The target is a dodecin domain-containing protein, represented by this sequence: MPPAKDYVRRRRPSPRITSETAKVIKLVGTSTDSWEDAAQSALDDADETLEGITGIEIESQTADVQDGRIQEYTTTIHVSFGLQR

The starting antibody Fv, with its heavy chain (HC) and light chain (LC) each numbered sequentially, is: VH: DVQLQESGPSLVKPSQTLSLTCSVTGDSVSKREWSWIRKFPGNRLEYMGYVRRRRNPLYNPSLKSRISITRDTSKNQYYLDLNSVTTEDTATYYCANIFLGYWGQGTLVTVSA VL: DIVLTQSPATLSVTPGNSVSLSCRASQSVDDVVHWYQQKSHESPRLLIKYEDLRASGIPSRFRGRGRGTRFRLSINSVETEDFGMYFCQQSYLFPYTFGGGTKLEIK

Predicted complex (target, then binder):
């Protein structure tokens, strides 16, 4: 599923107080509910310490299956944020 | 200023439940992710688990169903319950938000008959 | 679980000299490694987050780098207040794990 905003289109971020440099980190989220919730879980953890998050990109969505049933969803995201002083 | 303070017993008998409290000042227990981490003799650190803002807690699988982490927003506290302890659970226990770098002082809990 | 192996276990250095501490992961953690300092009778102190981002108030003599499975913390011109334990930690894949630590001591 594509992200809902323009953050799939990587451009220099435009924070008014710092450089136009961005950093992208790769995070893995898990959930028993959905791939979307797994992504949000990873984003919530990143949001705890990172300022200036501008968007995410979905790299992959996988799931563990046992006895024909999905047991756990895994979503790997790239989180972009602006570097600030 | 965010401050974390552990409280609870320093001695627990085997097979009992270890119960610890973390008192949080300077931030809301409901608006952050809060962890329990323990340091064994010999400097080995273990991330036990954390409560999340809008999701169920996430626990280290090594602790299986023995662990419970809960919070009380009215007291601005969160808690560790570790069931069926053994001498291998002897450690210094920290409450923390490791993403922001907030840590309590740590409290030594000894499990001994 | 992702095992983080720190080396050396102990590193002796004369103040003013520079050192590099190693952390190796058993599988890729991309750049999601953090570094903590812990002095005797103190709580851990966050130094570096996400491989190379210094936490607030951390002097520029502390630098992190790495990616994948190999990470280093450099301390240029070690000062007397820098002695203590150093831990790497990954938060790429739960359960999060810590390295065994490197003790930095005066030579």
């Amino acid at each position: 599923m594509p992200p809902a905003k323009d953050y799939v289109r990587r451009r220099r971020p435009s924070p008014r107080i710092t450089s136009e440099t961005a950093k992208v980190i790769k995070l893995v989220g898990t959930s028993t509910d959905s791939w979307e919730d797994a992504a949000q879980s990873a984003l919530d953890d990143a949001d705890e310490t990172l300022e200036g998050i501008t968007g995410i990109e979905i790299e992959s969505q996988t799931a563990d299956v046992q006895d024909g049933r999905i047991q756990e969803y895994t979503t790997t995201i790239h989180v972009s944020f602006g570097l600030q002083r | 200023d965010v401050q974390l303070q552990e409280s609870g017993p320093s001695l627990v008998k085997p097979s009992q439940t270890l119960s610890l409290t973390c008192s949080v000042t300077g931030d809301s227990v409901s608006k952050r992710e809060w962890s329990w981490i323990r340091k064994f003799p010999g400097n080995r650190l273990e991330y036990m688990g954390y409560v999340r803002r809008r999701r169920n807690p996430l626990y280290n699988p090594s602790l299986k169903s023995r662990i419970s982490i809960t919070r009380d927003t009215s007291k601005n506290q969160y808690y560790l319950d570790l069931n069926s302890v053994t001498t291998e659970d002897t450690a210094t226990y920290y409450c923390a938000n490791i993403f922001l770098g907030y840590w309590g002082q740590g409290t030594l809990v000894t499990v001994s008959a | 679980d992702i095992v983080l192996t720190q080396s050396p276990a102990t590193l002796s250095v004369t103040p003013g000299n520079s050192v590099s501490l190693s952390c190796r992961a058993s599988q890729s953690v991309d750049d999601v490694v953090h570094w903590y300092q812990q002095k005797s009778h103190e709580s851990p102190r966050l130094l570096i987050k996400y491989e190379d981002l210094r936490a607030s108030g951390i002097p520029s003599r502390f630098r992190g780098r790495g990616r994948g499975t190999r990470f280093r913390l450099s301390i240029n011109s070690v000062e007397t207040e820098d002695f203590g334990m150093y831990f790497c930690q990954q938060s790429y894949l739960f359960p999060y794990t810590f390295g065994g630590g490197t003790k930095l001591e005066i030579k």

All structures and binding effects described here are computed predictions rather than measurements.

The first round mutates HC Glu33 to Ser and HC Arg55 to Phe, and the result is expected to be a much stronger binder. In CDR-H1, Glu33 places a negative charge beside Asp45 and Glu48 of the target's acidic helix. Serine removes this likely repulsion, keeps the backbone hydrogen bond to Glu48 and adds another. In CDR-H2, Phe55 gives up arginine's salt bridges to target Asp37 and Asp44 and lies against Asp37, Gln40 and Ser41. The two contributions cannot be separated, and both mutations enter the baseline, the best design so far.

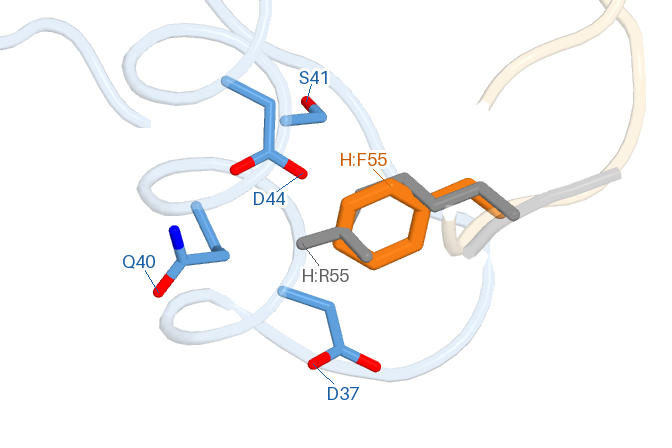
HC Arg55 to Phe, with the old side chain in gray, the new in orange, and target Asp37, Gln40, Ser41 and Asp44 in blue. Dashes in these pictures mark polar contacts in a single prediction; some don't hold up in repeat predictions, and the text doesn't count them.

Round two combines HC Phe99 to Lys with LC Asp52 to Trp, giving what is expected to be a much weaker binder. No reliable pose emerges. In the baseline, Phe99 of CDR-H3 rests on target Asp45 and Glu48, while Asp52 of CDR-L2 pairs with target Lys23. Losing either the hydrophobic cover or the charge pair could be responsible.

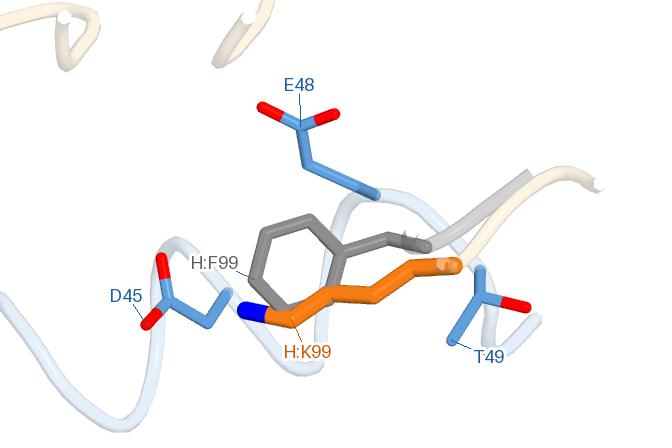
HC Phe99 to Lys, overlaid on the baseline pose, with target Asp45, Glu48 and Thr49.

With HC Arg54 to Lys and HC Leu100 to Gln, round three is also expected to yield a far weaker binder. Arg54 contacts target Gln40 and forms a salt bridge with Asp44, whereas lysine finds no lasting partner, perhaps lacking the reach of the guanidinium group. Position 100 only grazes the target with either residue. Hydrogen bonds from HC Phe99 and LC Lys49 to target Thr49 also disappear, although LC Tyr50 gains one.

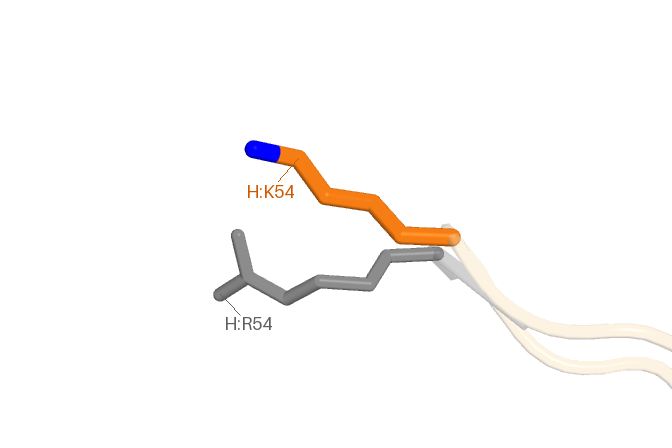
HC Arg54 to Lys, with the baseline binder overlaid on the new pose and no target residue near enough to draw.

A much weaker binder is expected from round four, which mutates HC Tyr50 to Arg, HC Leu100 to Phe and LC Tyr50 to Gln. The variant cannot be placed with confidence, but the baseline shows what is removed. HC Tyr50 leans on target Asp45 and hydrogen bonds to it. LC Tyr50 covers target Ile25, Thr49 and Leu50, a largely nonpolar patch between strand and helix that probably suits glutamine poorly.

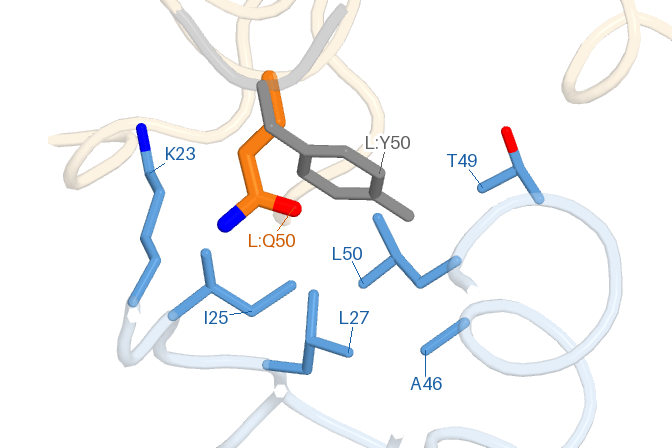
LC Tyr50 to Gln, overlaid on the baseline pose, with target residues including Ile25, Thr49 and Leu50.

Round five introduces HC Ser33 to Lys, HC Tyr50 to Phe and LC Tyr50 to Trp, and this design too is expected to be a far weaker binder. Its pose is uncertain. Lysine might complement target Glu48 in charge, but it replaces a compact hydrogen-bonding partner. Phenylalanine lacks the hydroxyl that engages target Asp45, and tryptophan may be too bulky beside Ile25 and Leu50.

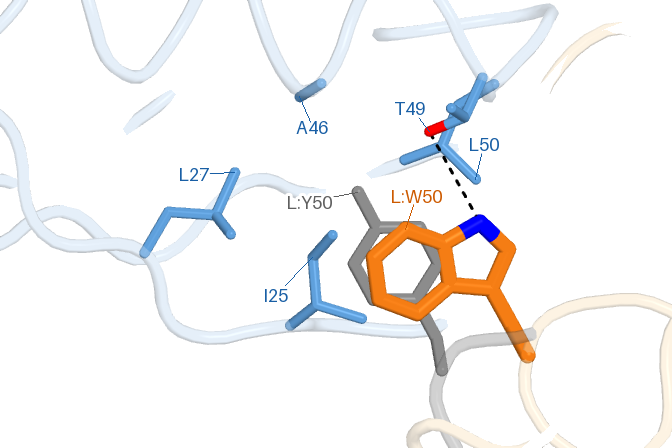
LC Tyr50 to Trp, with target Ile25, Leu27, Ala46, Thr49 and Leu50.

In round six, HC Tyr50 to Trp, HC Arg53 to Lys and LC Asp52 to Glu produce an expected much weaker binder, with no dependable pose. Each mutation preserves aromaticity or charge while altering shape. The baseline's hydrogen bond to target Asp45 and its salt bridges to Asp44 and Lys23, respectively, may therefore depend on precise geometry.

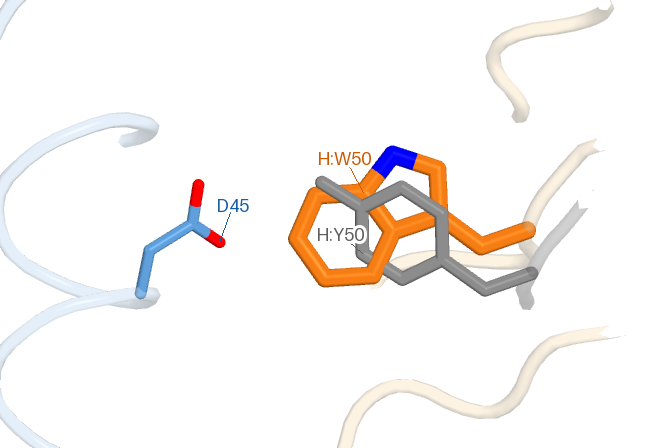
HC Tyr50 to Trp, with target Asp45.

The round seven variant, HC Arg54 to Gly with LC Tyr92 to Leu, is expected to be a substantially weaker binder. Its position on the target is unresolved. Glycine removes the side chain that pairs with target Asp44, and leucine offers less surface than the CDR-L3 ring lying across Lys26 and Val28 of the target strand.

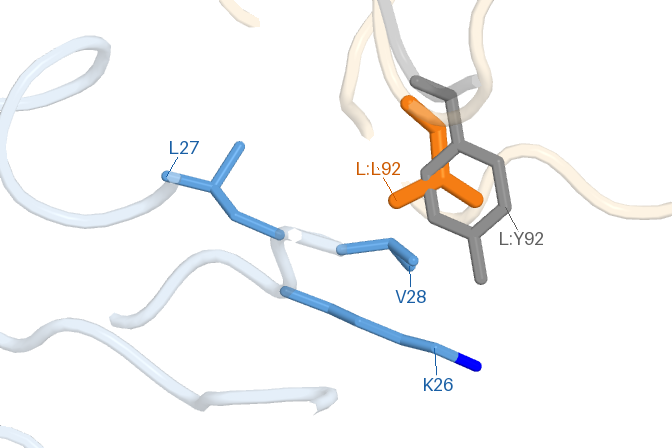
LC Tyr92 to Leu, with target Lys26, Leu27 and Val28.

Mutating HC Tyr50 to Met and LC Asp52 to Thr in round eight is expected to make a much weaker binder. Methionine keeps no stable contact where tyrosine holds target Asp45, and neutral threonine merely brushes Lys23 in place of a salt bridge. New contacts elsewhere, including a hydrogen bond from HC Arg52 to target Ser41, apparently fail to compensate.

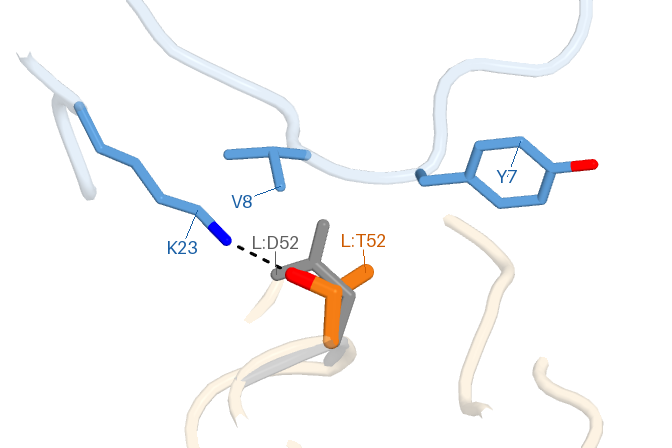
LC Asp52 to Thr, with the baseline binder overlaid on the new pose and target Tyr7, Val8 and Lys23 shown.

Round nine pairs HC Phe55 to Leu with LC Leu53 to Phe, for an expected far weaker binder. No trustworthy pose is found. Leucine may cover the target helix less well than a flat ring, while phenylalanine may crowd the space that LC Leu53 fills against target Lys23 and Phe81.

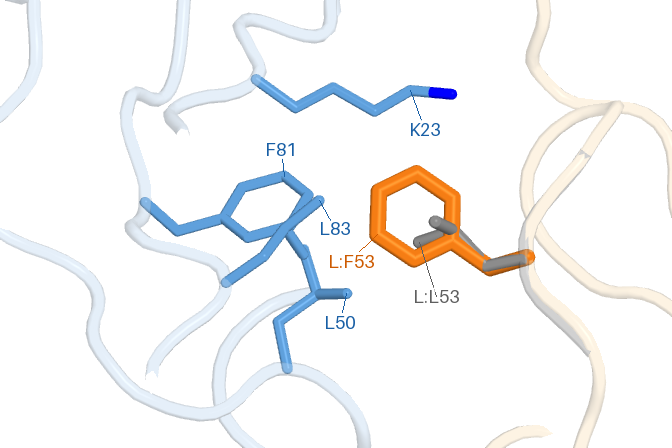
LC Leu53 to Phe, overlaid on the baseline pose, with target Lys23, Leu50, Phe81 and Leu83.

HC Arg53 to Lys and LC Tyr50 to Asn, in round ten, are likewise expected to give a much weaker binder. Lysine keeps the charge but loses the salt bridge to target Asp44. The small, polar asparagine hardly reaches target Ile25, Thr49 and Leu50, and neighbouring hydrogen bonds to Thr49 are lost, suggesting a wider loosening.

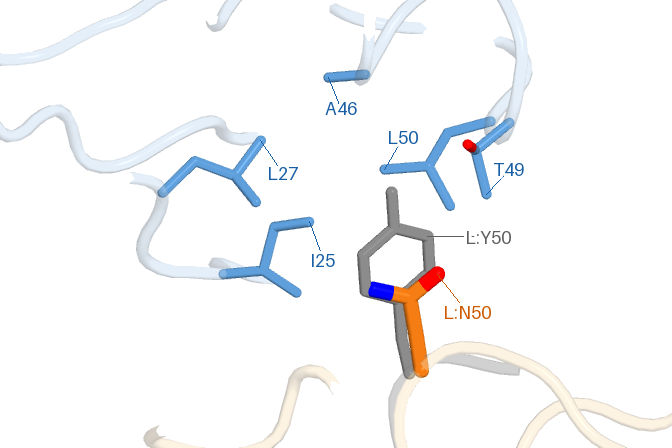
LC Tyr50 to Asn, with target Ile25, Leu27, Ala46, Thr49 and Leu50.

Round eleven makes HC Phe55 to Ser, HC Leu100 to Arg and LC Tyr92 to Asp, and the expectation is a considerably weaker binder. The variant has no credible pose. Small polar groups replace two rings, one on the target helix and one on its strand, which plausibly costs packing at both. The effect of a charge at peripheral HC position 100 is unclear.

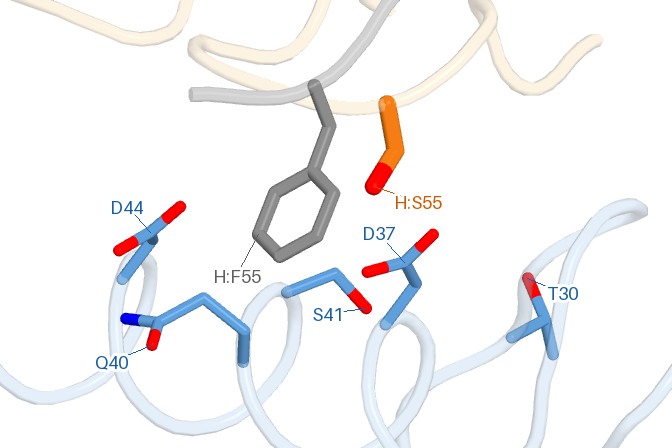
HC Phe55 to Ser, with target Thr30, Asp37, Gln40, Ser41 and Asp44.

In round twelve, HC Phe99 to Tyr and LC Asp30 to Gly give a design expected to be a stronger binder. Tyrosine retains the ring against target Asp45 and Glu48, adds packing on Thr49 and forms a hydrogen bond to Asp45. Glycine in CDR-L1 gives up the contact with target Lys26, and a few other packing contacts lapse. The new contacts make tyrosine the likelier contributor, though it is not tested alone. Both mutations join the baseline.

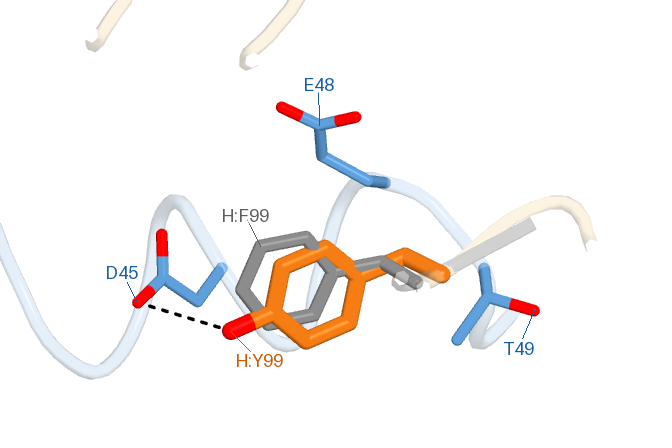
HC Phe99 to Tyr, with target Asp45, Glu48 and Thr49.

A far weaker binder is expected when round thirteen mutates HC Tyr99 to Glu and LC Tyr50 to Asp. No pose is well supported. Carboxylates replace two central rings, one beside target Asp45 and Glu48, where repulsion is likely, and one over Ile25 and Leu50, where burying a charge would be costly.

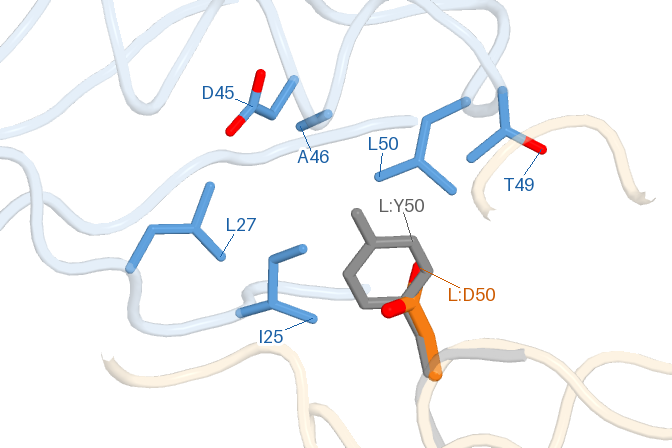
LC Tyr50 to Asp, overlaid on the baseline pose, with target residues including Ile25, Asp45, Thr49 and Leu50.

Round fourteen brings HC Arg32 to Lys, LC Gly30 to Asp and LC Asp31 to Met, and the product is expected to be a stronger binder. Lys32 settles against target Glu48, which the arginine only skims. The restored Asp30 contacts target Lys26 and hydrogen bonds to its backbone. Where Asp31 scarcely meets the target strand, the longer, nonpolar methionine lies along Lys23 and Ile25. Any of these gains may contribute, and all three mutations pass into the baseline.

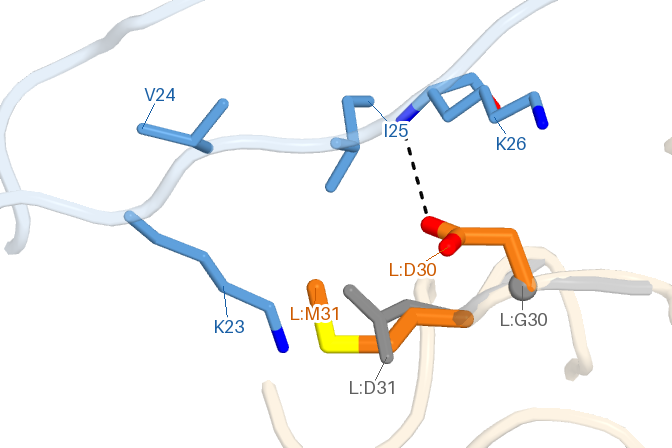
LC Asp31 to Met and LC Gly30 to Asp, with target Lys23, Val24, Ile25 and Lys26.

After HC Tyr99 to Leu and LC Val33 to Leu in round fifteen, the design is expected to be about as strong a binder as the baseline, which is retained. Leu99 keeps only the packing on target Thr49, and LC position 33 has no persistent target contact either way. The contacts do not explain this tolerance, but it suggests that hydrophobic bulk at HC position 99 matters more than the hydrogen bond to target Asp45.

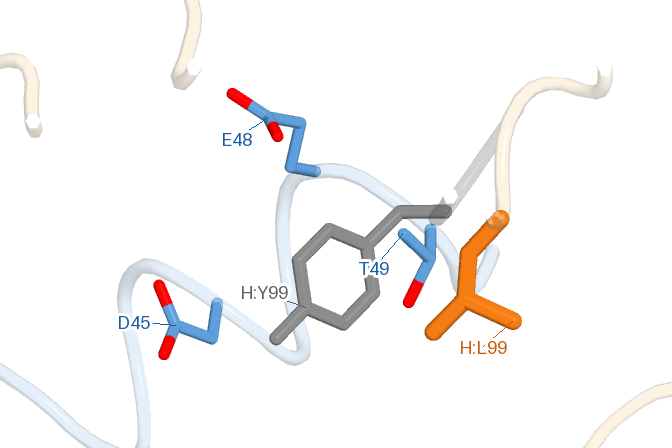
HC Tyr99 to Leu, with target Asp45, Glu48 and Thr49.

Round sixteen, with HC Tyr99 to Asn, LC Asp30 to Leu and LC Leu93 to Phe, is expected to yield a much weaker binder. Asparagine hydrogen bonds to target Glu48 but leaves Asp45 and supplies little hydrophobic surface. Leu30 still touches target Lys26 without the bond to its backbone, and Phe93 loses leucine's contact with target Val28.

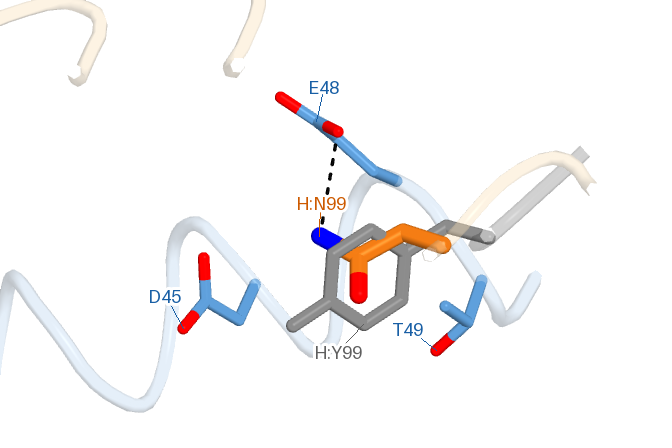
HC Tyr99 to Asn, with target Asp45, Glu48 and Thr49.

The best design overall is that of round fourteen, which has a confidently predicted interface and is expected to be a much stronger binder than the starting antibody. It differs from the start by HC Lys32, Ser33, Phe55 and Tyr99 and LC Met31, and its sequence is: VH: DVQLQESGPSLVKPSQTLSLTCSVTGDSVSKKSWSWIRKFPGNRLEYMGYVRRRFNPLYNPSLKSRISITRDTSKNQYYLDLNSVTTEDTATYYCANIYLGYWGQGTLVTVSA VL: DIVLTQSPATLSVTPGNSVSLSCRASQSVDMVVHWYQQKSHESPRLLIKYEDLRASGIPSRFRGRGRGTRFRLSINSVETEDFGMYFCQQSYLFPYTFGGGTKLEIK

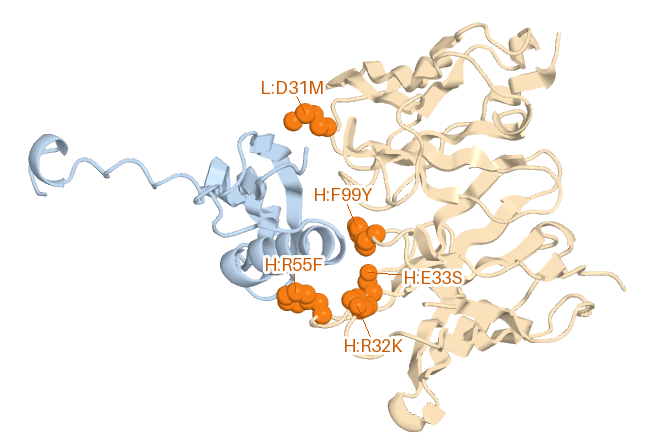
The final complex, with the target in pale blue, the binder in pale orange and side chains that differ from the start as orange spheres.

Because mutations are always combined, preferences at single positions remain inferences. Along the target's acidic helix, the predictions favor a small neutral hydrogen-bonding residue at HC 33 for Glu48, tyrosine at HC 50 for Asp45, and arginines at HC 53 and 54 for Asp44. They also favor phenylalanine at HC 55 and a hydrophobic side chain, such as tyrosine or leucine, at HC 99.

On the target's strand side, the predictions favor LC Tyr50 over Ile25 and Leu50, LC Asp52 opposite Lys23, LC Leu53 against Phe81, LC Met31 along Ile25, and LC Tyr92 and Leu93 at Val28. They argue against acidic groups near target Asp45 and Glu48, polar replacements for the packing rings, and the assumption that a similar residue, such as lysine for a salt-bridging arginine, will preserve a contact.